# Editing an Antibody Fv Against RecX

The target was the bacterial regulatory protein RecX: MARIMELGYLDDAEYTLRRARLLAERGYGDFSIESSLEGLGLPAQMIYDALMKIREEFAEENRIAMLMEKRDGTNRQKMIRFLAGRGFPFDKILNVMGGDD

The starting antibody Fv had these heavy (HC) and light (LC) chains: VH: QVQLVQSGAEVKKPGSSVKVSCKASGGSFGKDFIGWVRQAPGQGLEWVGSVFPYVNLANYARKFQGRVTITADKSSNIAYMELTSLRFEDTAVYYCARETRYYNSETGGYSFSGLGVWGQGTTVTVSS VL: QSALTQPPSASGSPGQSVTISCTGTYNEVRYFDYLSWYQQHAGKVPKLMIFEVSKRPSGVPDRFSGSKSGNTASLTVSGLQAEDEADYYCSSLAGGNDDWVFGGGTKLTVL

Backbone model:
């Protein structure tokens, strides 16, 4: 368990953003990132602000594409199950899997 | 409460085809997978294939590839399994079953629960 | 041969515990995270007893438990009762292009 720092509001906001970015880079969707940060007791507004910034930096669609590349050879139904477990919304999963850019 | 209601029993001749329907009653398929499982008399359970009705994405067991087609009509909440070139060994009870999603609050993602809701089964008898 | 191997039969006396094994023939143990167990009484539809190795659906008694070690999953039925006499099937996501596979089934007899 990461220790909650008894610091001012700005330090909590910086921690929230740093943690969200790490999870996004590890290939988690916004639902999963939100759940993890809520489990740490972070304020809802800080979580919302962090997710807005992370979406701009590393959109969920790009995280999905990264994971699909790493798991090449997995059939489409198994991929849906994996990505849904990572906290991605079904519409984004299906758009990336069936996407023809 | 969601139930799966299947079409009635069928008697078919060898070489013909059968199409079994599976309707969600009391709700919709949503974003759940629908599996098709058969059981010949005195035998075990055998997976035939599945469909993700939300986008009509199907997959089939190798044994049935080329003879089975599984589809879904999202607007009516009916899934179908069609088996062609019937043989005597295709005599079985054919089940549809729903694999439902659970939200996992610890991970923020959706888990799939195995085949938690089963239709009543459709007996298909292949006889001359 | 099935990708999931179960003993064809198992037995125990009322009040005892019985463990039914389900062994995969593939080296891809990650698919066992989706392993489930089904109970089927004669003439009845199958009933989901365990999903994701060890989770119980609502309404399944806690005397039914699941576990895994390596490529072997186990269903343990403790405090055996006469109504536990049934066929038990394991099922998992399969390697390759198949999604699901069932084990051959285990007939549990309560002596």
């Amino acid at each position: 368990m990461a220790r909650i720092m008894e610091l001012g509001y700005l330090d909590d906001a910086e921690y929230t953003l740093r943690r969200a970015r790490l999870l996004a880079e590890r290939g988690y969707g916004d639902f999963s990132i939100e759940s993890s940060l809520e489990g740490l007791g972070l304020p809802a507004q800080m979580i919302y602000d962090a997710l807005m910034k992370i979406r701009e930096e590393f959109a969920e669609e790009n995280r999905i594409a990264m994971l699909m590349e790493k798991r090449d050879g997995t059939n489409r139904q198994k991929m849906i199950r994996f990505l849904a477990g990572r906290g991605f919304p079904f519409d984004k999963i299906l758009n990336v899997m069936g996407g023809d850019d | 409460q969601v139930q799966l209601v299947q079409s009635g029993a069928e008697v078919k001749k060898p070489g013909s085809s059968v199409k079994v329907s599976c309707k969600a009653s009391g709700g919709s398929f949503g974003k759940d997978f629908i599996g098709w499982v058969r059981q010949a008399p005195g035998q075990g359970l055998e997976w035939v294939g599945s469909v993700f009705p939300y986008v009509n994405l199907a997959n089939y067991a190798r044994k049935f590839q080329g003879r089975v087609t599984i589809t879904a009509d999202k607007s009516s909440n009916i899934a179908y399994m069609e088996l062609t070139s019937l043989r005597f060994e295709d005599t079985a009870v054919y089940y549809c079953a729903r694999e439902t999603r659970y939200y996992n609050s610890e991970t923020g993602g959706y888990s799939f629960s195995g085949l938690g809701v089963w239709g009543q089964g459709t007996t298909v008898t292949v006889s001359s | 041969q099935s990708a999931l191997t179960q003993p064809p039969s198992a037995s125990g006396s009322p009040g005892q515990s019985v463990t039914i094994s389900c062994t995969g023939t593939y080296n891809e143990v990650r698919y066992f995270d989706y392993l489930s167990w089904y109970q089927q009484h004669a003439g009845k539809v199958p009933k989901l007893m365990i999903f994701e190795v060890s989770k119980r659906p609502s309404g399944v008694p806690d005397r039914f438990s699941g576990s895994k070690s390596g490529n072997t999953a186990s269903l343990t039925v403790s405090g055996l009762q006469a109504e536990d006499e049934a066929d038990y099937y394991c099922s998992s996501l399969a390697g390759g292009n198949d999604d699901w596979v069932f084990g051959g089934g285990t007939k549990l007899t309560v002596l």

The site was largely helical, with a basic stretch (Arg76, Lys78, Arg81), a hydrophobic patch (Ile80, Phe90, Leu94) and a polar edge (Ser32, Ser35). Numbering is sequential along each chain, and residues without an HC or LC label belong to RecX. All structures and binding effects here were computed, not measured. Each mutant was made from, and compared with, the best design so far, called the parent.

## Mutant 1

HC R101P replaced a CDR-H3 arginine lying against Phe90, and LC N97D replaced an asparagine that formed a backbone hydrogen bond with Asn75. Predicted binding improved greatly, and this mutant became the parent.

HC Pro101 still met Phe90, while LC Asp97 had no lasting contact. CDR-H3 gained contacts with Phe31, Ser32 and Ser35. Proline may have stiffened that loop, and both edits made the binder more negative, which could suit a basic site.

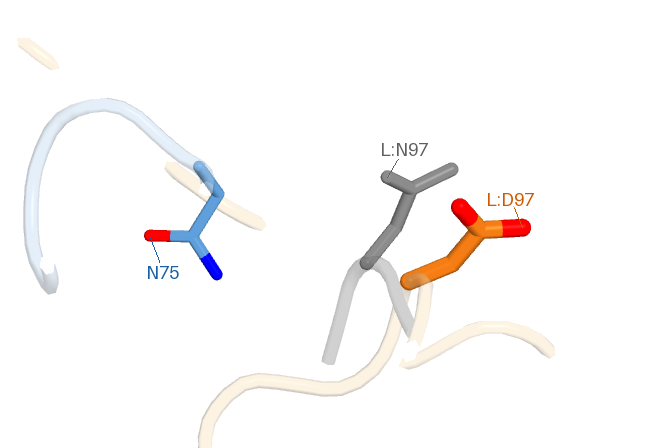
LC N97D near Asn75, with the old side chain gray, the new one orange and target residues blue. These views use one predicted model apiece and draw its polar contacts as dashes; only those that persist from model to model count as bonds in the text.

## Mutant 2

HC K31N and HC V55I altered residues resting on Phe90 and Leu94, respectively; LC Y31N removed a tyrosine with no stable contact. The prediction placed this mutant above the parent, and all three edits were kept.

Both HC positions held their partners, and HC Tyr110 gained contacts with Phe31 and Gly85. The larger isoleucine may have covered Leu94 better, though no edit was tested alone.

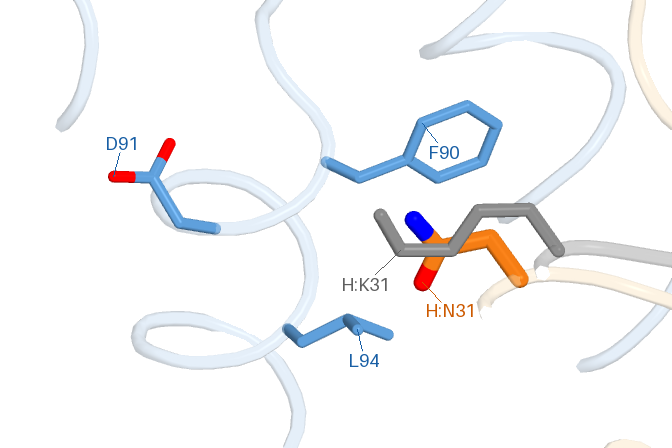
HC K31N beside Phe90, Asp91 and Leu94.

## Mutant 3

HC E106H changed a residue with a backbone hydrogen bond to Ser35, and HC G109N a glycine that skimmed Ala84, Gly85 and Gly87. With these in place, predicted binding was much weaker than the parent's.

HC Asn109 hydrogen-bonded to Ser32, Gly85 and Gly87, but HC residues 106 to 108 lost their bonds to the two serines. Accommodating a side chain at HC 109 may have displaced the loop.

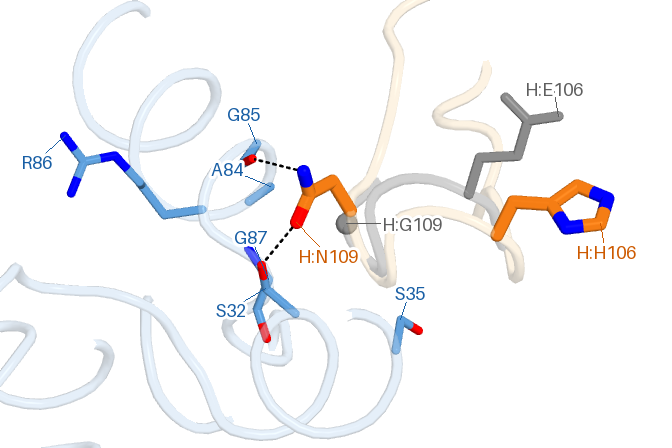
HC G109N and E106H near Ser32, Ser35 and Gly85.

## Mutant 4

HC F52V and L57W replaced CDR-H2 residues covering Ile80 and Leu94, and Arg76 and Gln77, respectively. HC T107S altered a residue bonded to Ser32, and LC Y34D one touching Arg81. Predicted binding moved sharply downward.

HC Val52 scarcely reached its partners, HC Trp57 traded Gln77 for Met97, and the other two contacts faded. Valine was probably too small for the hydrophobic patch, and tryptophan ill-shaped for its position.

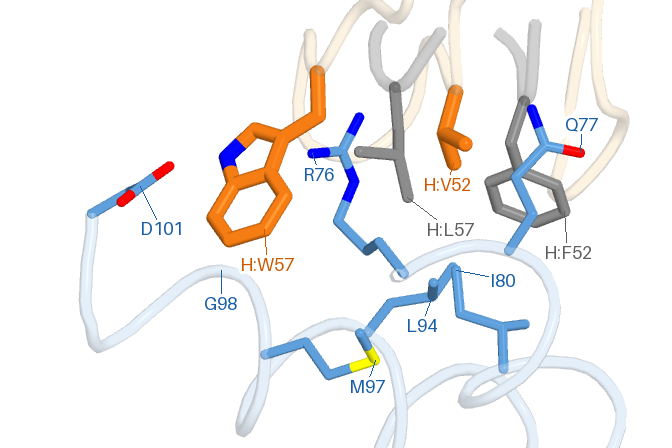
HC L57W and F52V with Arg76, Gln77, Ile80, Leu94 and Met97.

## Mutant 5

HC L57A shortened the leucine on Arg76 and Gln77, HC G108A changed a glycine bonded backbone to backbone with Ser32, and LC D97R reversed a charge grazing Asn75. The binder bearing them was predicted to fall far short of the parent.

HC Ala57 lost Gln77, HC Ala108 touched Ser32 without the hydrogen bond, and LC Arg97 found no partner. Reduced packing, a distorted loop or the added positive charge could each have contributed.

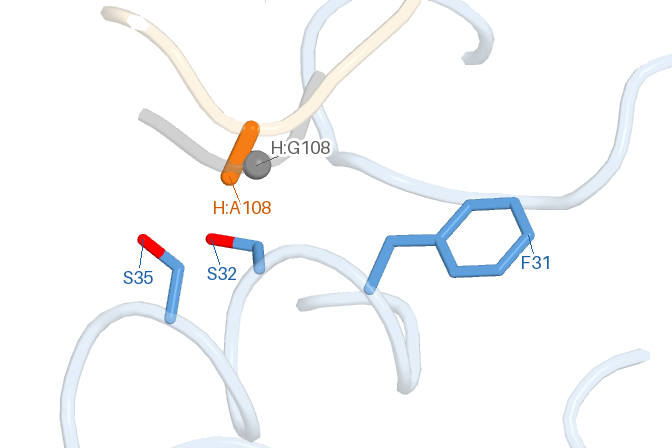
HC G108A near Phe31, Ser32 and Ser35.

## Mutant 6

HC N31Y and I55V changed residues on Phe90 and Leu94, HC G109F enlarged the glycine beside Gly85, and HC S113T altered a noncontacting serine. For this combination, predicted binding became much worse.

HC Tyr31 added a Leu94 contact, while HC Val55 nearly lost its own. HC Phe109 reached Tyr28, Ser32, Gly85 and Arg86, but HC 106 and 107 lost their hydrogen bonds. As in mutant 3, filling this position seemed to disturb neighboring contacts.

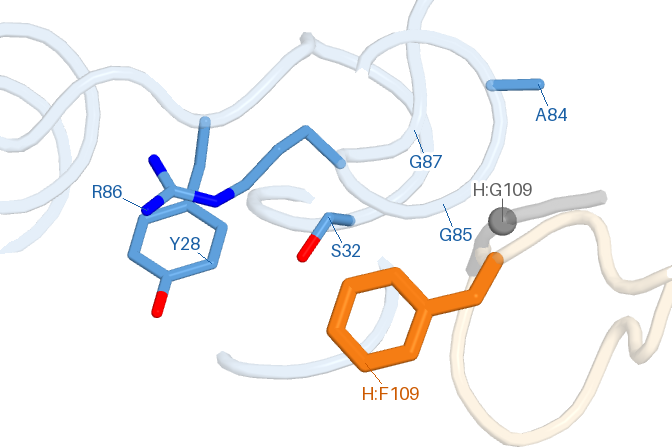
HC G109F among Tyr28, Ser32, Gly85 and Arg86.

## Mutant 7

HC S50A removed a hydroxyl bonded to Gln77, and HC Y54E replaced a ring on Leu94. HC Y103F altered a tyrosine brushing Phe31, and HC S105K a serine with a backbone bond to Ser35. The prediction ranked this mutant above the parent, which it replaced.

HC Phe103 now packed against Phe31, while HC Ala50 and Lys105 kept their backbone bonds and HC Glu54 still touched Leu94. Closer aromatic packing was a plausible, though unisolated, source of the gain.

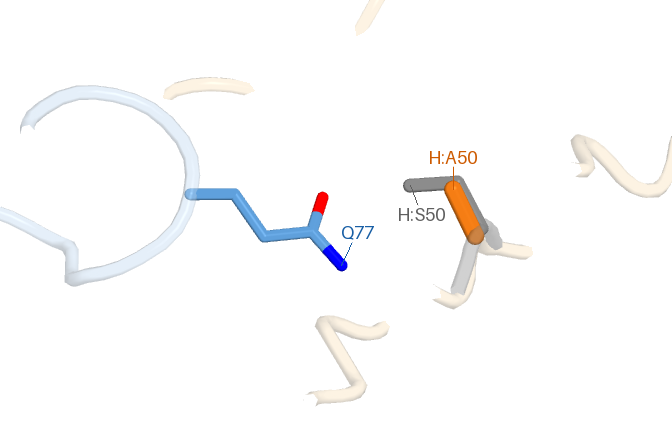
HC S50A beside Gln77.

## Mutant 8

HC A50S restored serine at a position with a backbone bond to Gln77, and LC G96S changed a glycine with no steady partner. With both present, predicted binding was about the same, so the parent was retained.

The side-chain bond to Gln77 returned, and LC Ser96 stayed out of contact. That bond apparently added little, perhaps because it merely replaced bonds to water.

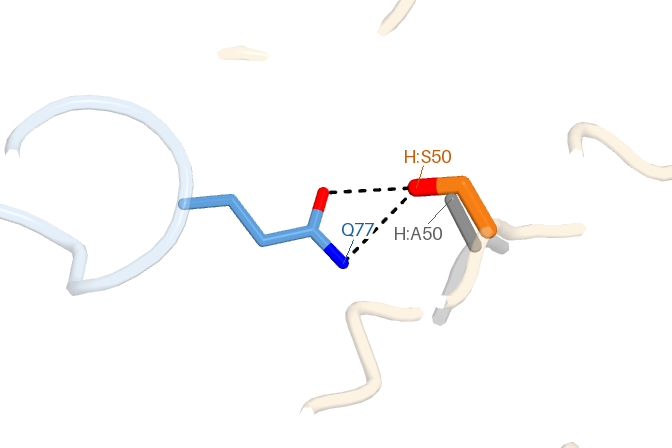
HC A50S next to Gln77.

## Mutant 9

HC I55Y replaced the isoleucine on Leu94, HC N59R an asparagine bonded to Asn75 and touching Gln77, and LC D98G an aspartate salt-bridged to Lys78. The predicted direction of binding was downward.

HC Tyr55 gained a bond to the Leu94 backbone and reached Gly98. However, HC Arg59 only rested against Asn75, the salt bridge vanished, and HC Leu57 stopped packing on Gln77. Weaker hold on Gln77 and a more positive binder may have outweighed the gains.

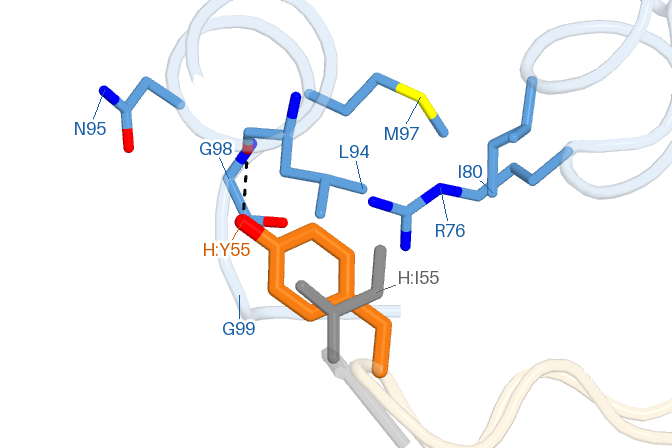
HC I55Y near Leu94 and Gly98.

## Mutant 10

HC E106A trimmed the glutamate whose backbone bonded to Ser35. It accompanied HC A50S, at Gln77, and the noncontacting LC G96S. This binder was predicted to perform like the parent.

HC Ala106 kept the bond and HC Ser50 regained its hydroxyl contact. Comparison with mutant 8 suggested that the glutamate side chain was dispensable.

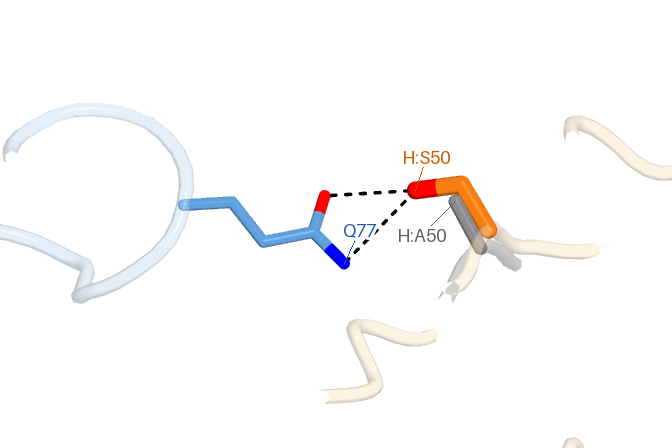
HC A50S with Gln77.

## Mutant 11

HC F52I replaced the ring on Ile80, Phe90 and Leu94, and HC G108I the glycine bonded to Ser32. HC F112Y altered a ring on Arg81 and Phe90, and LC W100E one on Arg81. Here predicted binding deteriorated greatly.

No reliable complex emerged, so new contacts could not be assigned. A branched side chain may have been too bulky for HC 108, and isoleucine a poor substitute for the flat ring at HC 52.

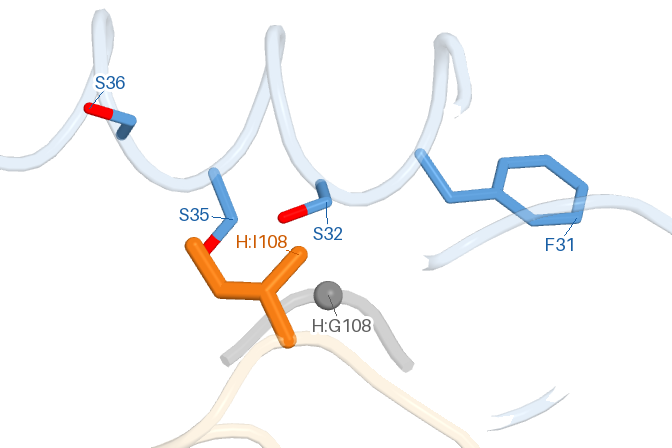
HC G108I near Phe31, Ser32 and Ser35, overlaid on the parent's pose.

## Mutant 12

HC F52I and F112Y again changed the two rings touching Phe90, now with HC I55L on Leu94 and HC G109N beside Gly85. The prediction put this mutant far below the parent.

Its placement was again too uncertain to interpret. The two shared edits fell under suspicion, although G109N had also appeared in an earlier large loss.

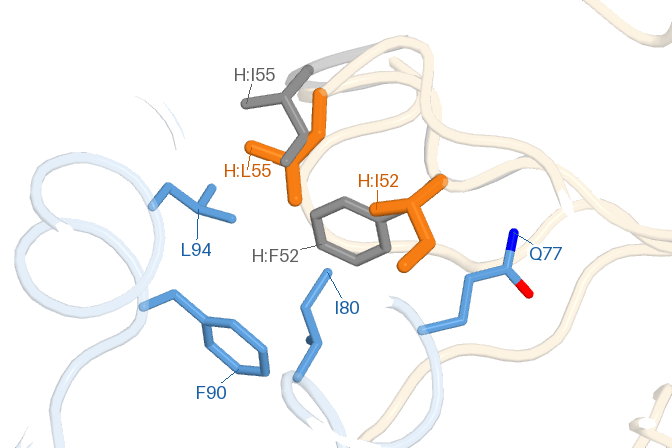
HC F52I and I55L near Ile80, Phe90 and Leu94, overlaid on the parent's pose.

## Mutant 13

HC F33Y added a hydroxyl to the CDR-H1 ring contacting Gln77, Ile80 and Arg81. HC L57F replaced the leucine on Arg76 and Gln77, and HC P101I the proline on Phe90. With these edits, computed binding was far weaker.

HC Tyr33 kept only Gln77, HC Phe57 shifted to Ile80, and HC Ile101 stayed on Phe90. The larger residues at HC 33 and 57 may have pushed the binder out of position.

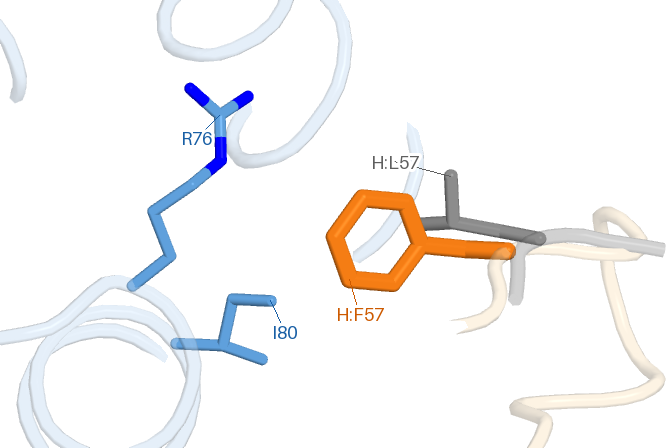
HC L57F near Arg76 and Ile80, with the parent overlaid on the mutant's pose.

## Mutant 14

LC F32L changed a noncontacting residue, and LC W100K replaced the tryptophan against Arg81. Predicted binding showed no clear movement, and the parent stood.

LC Leu32 found no partner, LC Lys100 brought a like charge near Arg81, and LC Asp98 lost its salt bridge to Lys78. The contacts did not explain this tolerance.

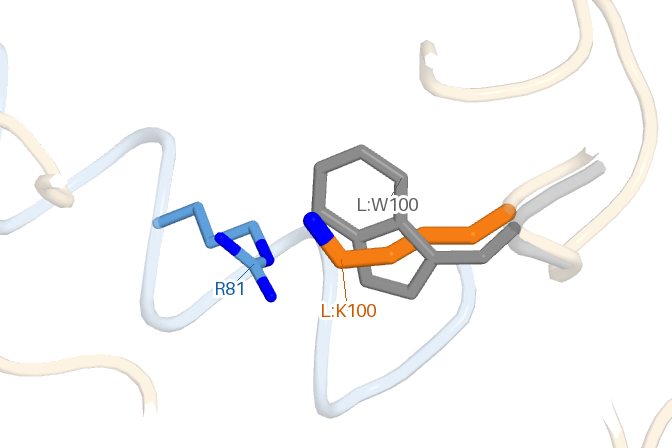
LC W100K beside Arg81.

## Mutant 15

LC D99S removed an aspartate with no persistent contact, while LC W100K again replaced the ring on Arg81. The modelled binder roughly matched the parent.

LC Ser99 made no steady contact, and LC Lys100 again lay near Arg81. LC Leu93 now packed against that arginine, possibly compensating for the missing ring.

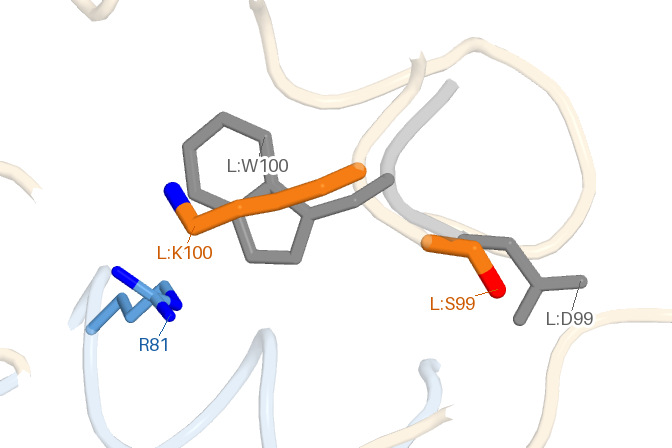
LC W100K and D99S near Arg81.

## Mutant 16

HC A50S, HC E106A and LC W100K combined edits at residues contacting Gln77, Ser35 and Arg81, respectively. Taken together, they left predicted binding about where it was.

Both HC backbone bonds persisted and LC Leu93 again met Arg81, while the Lys78 salt bridge was lost. Neither that bridge nor the tryptophan appeared essential.

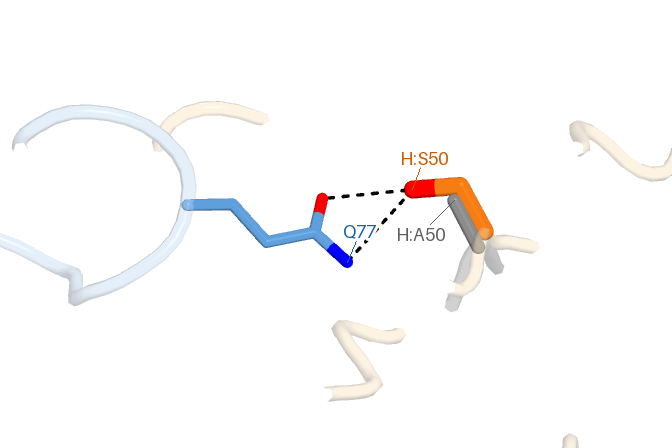
HC A50S alongside Gln77.

## Mutant 17

HC F52L replaced the ring on the hydrophobic patch, HC L57S the leucine on Arg76 and Gln77, and HC T107K the threonine bonded to Ser32. The prediction placed this mutant below the parent.

HC Leu52 reached only Ile80, HC Ser57 retained only its backbone bond to Gln77, and HC Lys107 lost Ser32. Thinner nonpolar coverage probably contributed.

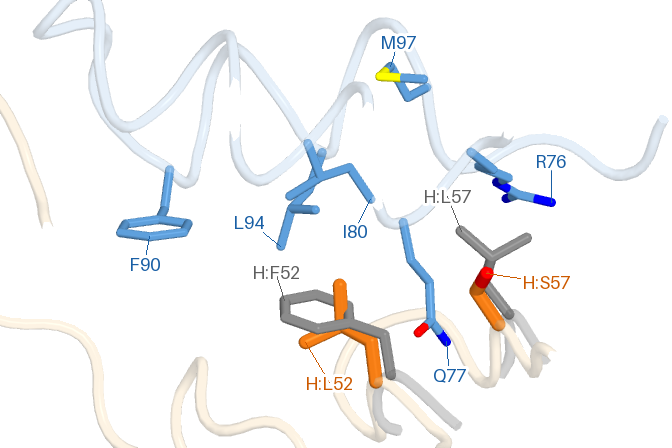
HC F52L and L57S with Arg76, Gln77, Ile80, Phe90 and Leu94.

## The best design

Mutant 7 was best overall, with a confidently modelled interface and predicted binding far better than at the start. It carried HC K31N, S50A, Y54E, V55I, R101P, Y103F and S105K, with LC Y31N and N97D.

Its sequence was: VH: QVQLVQSGAEVKKPGSSVKVSCKASGGSFGNDFIGWVRQAPGQGLEWVGAVFPEINLANYARKFQGRVTITADKSSNIAYMELTSLRFEDTAVYYCARETPYFNKETGGYSFSGLGVWGQGTTVTVSS VL: QSALTQPPSASGSPGQSVTISCTGTYNEVRNFDYLSWYQQHAGKVPKLMIFEVSKRPSGVPDRFSGSKSGNTASLTVSGLQAEDEADYYCSSLAGGDDDWVFGGGTKLTVL

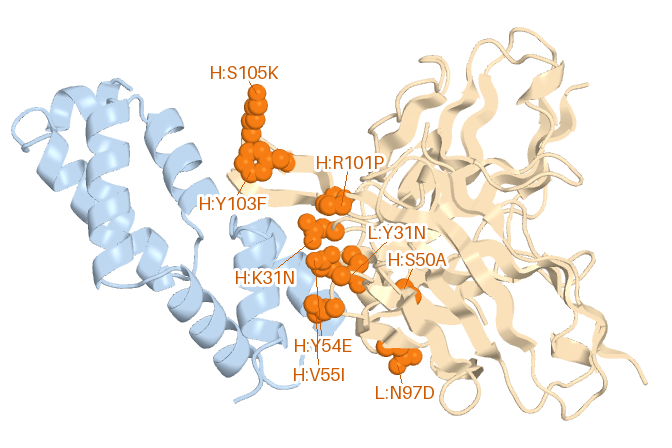
The final complex, with RecX pale blue, the binder pale orange and side chains differing from the start as orange spheres.

## What RecX wants from a binder

The predictions favored nonpolar packing around Gln77, Ile80, Arg81, Phe90 and Leu94, supplied by phenylalanines at HC 33, 52 and 112, with HC Ile55, Leu57 and Pro101. Every mutant replacing HC Phe52 or Leu57 fared worse, although each carried other edits too. HC Glu99 paired with Arg81 and was never varied.

In CDR-H3, they favored aromatics at HC 103 and 110 against Phe31, backbone bonds to Ser32 and Ser35, and retention of HC Thr107, Gly108 and Gly109. HC 50, HC 106 and LC 96, 99 and 100 tolerated the substitutions tried. The changes to avoid were shrinking HC Phe52, resizing HC Leu57 and adding side chains to the two loop glycines, even when doing so created new contacts.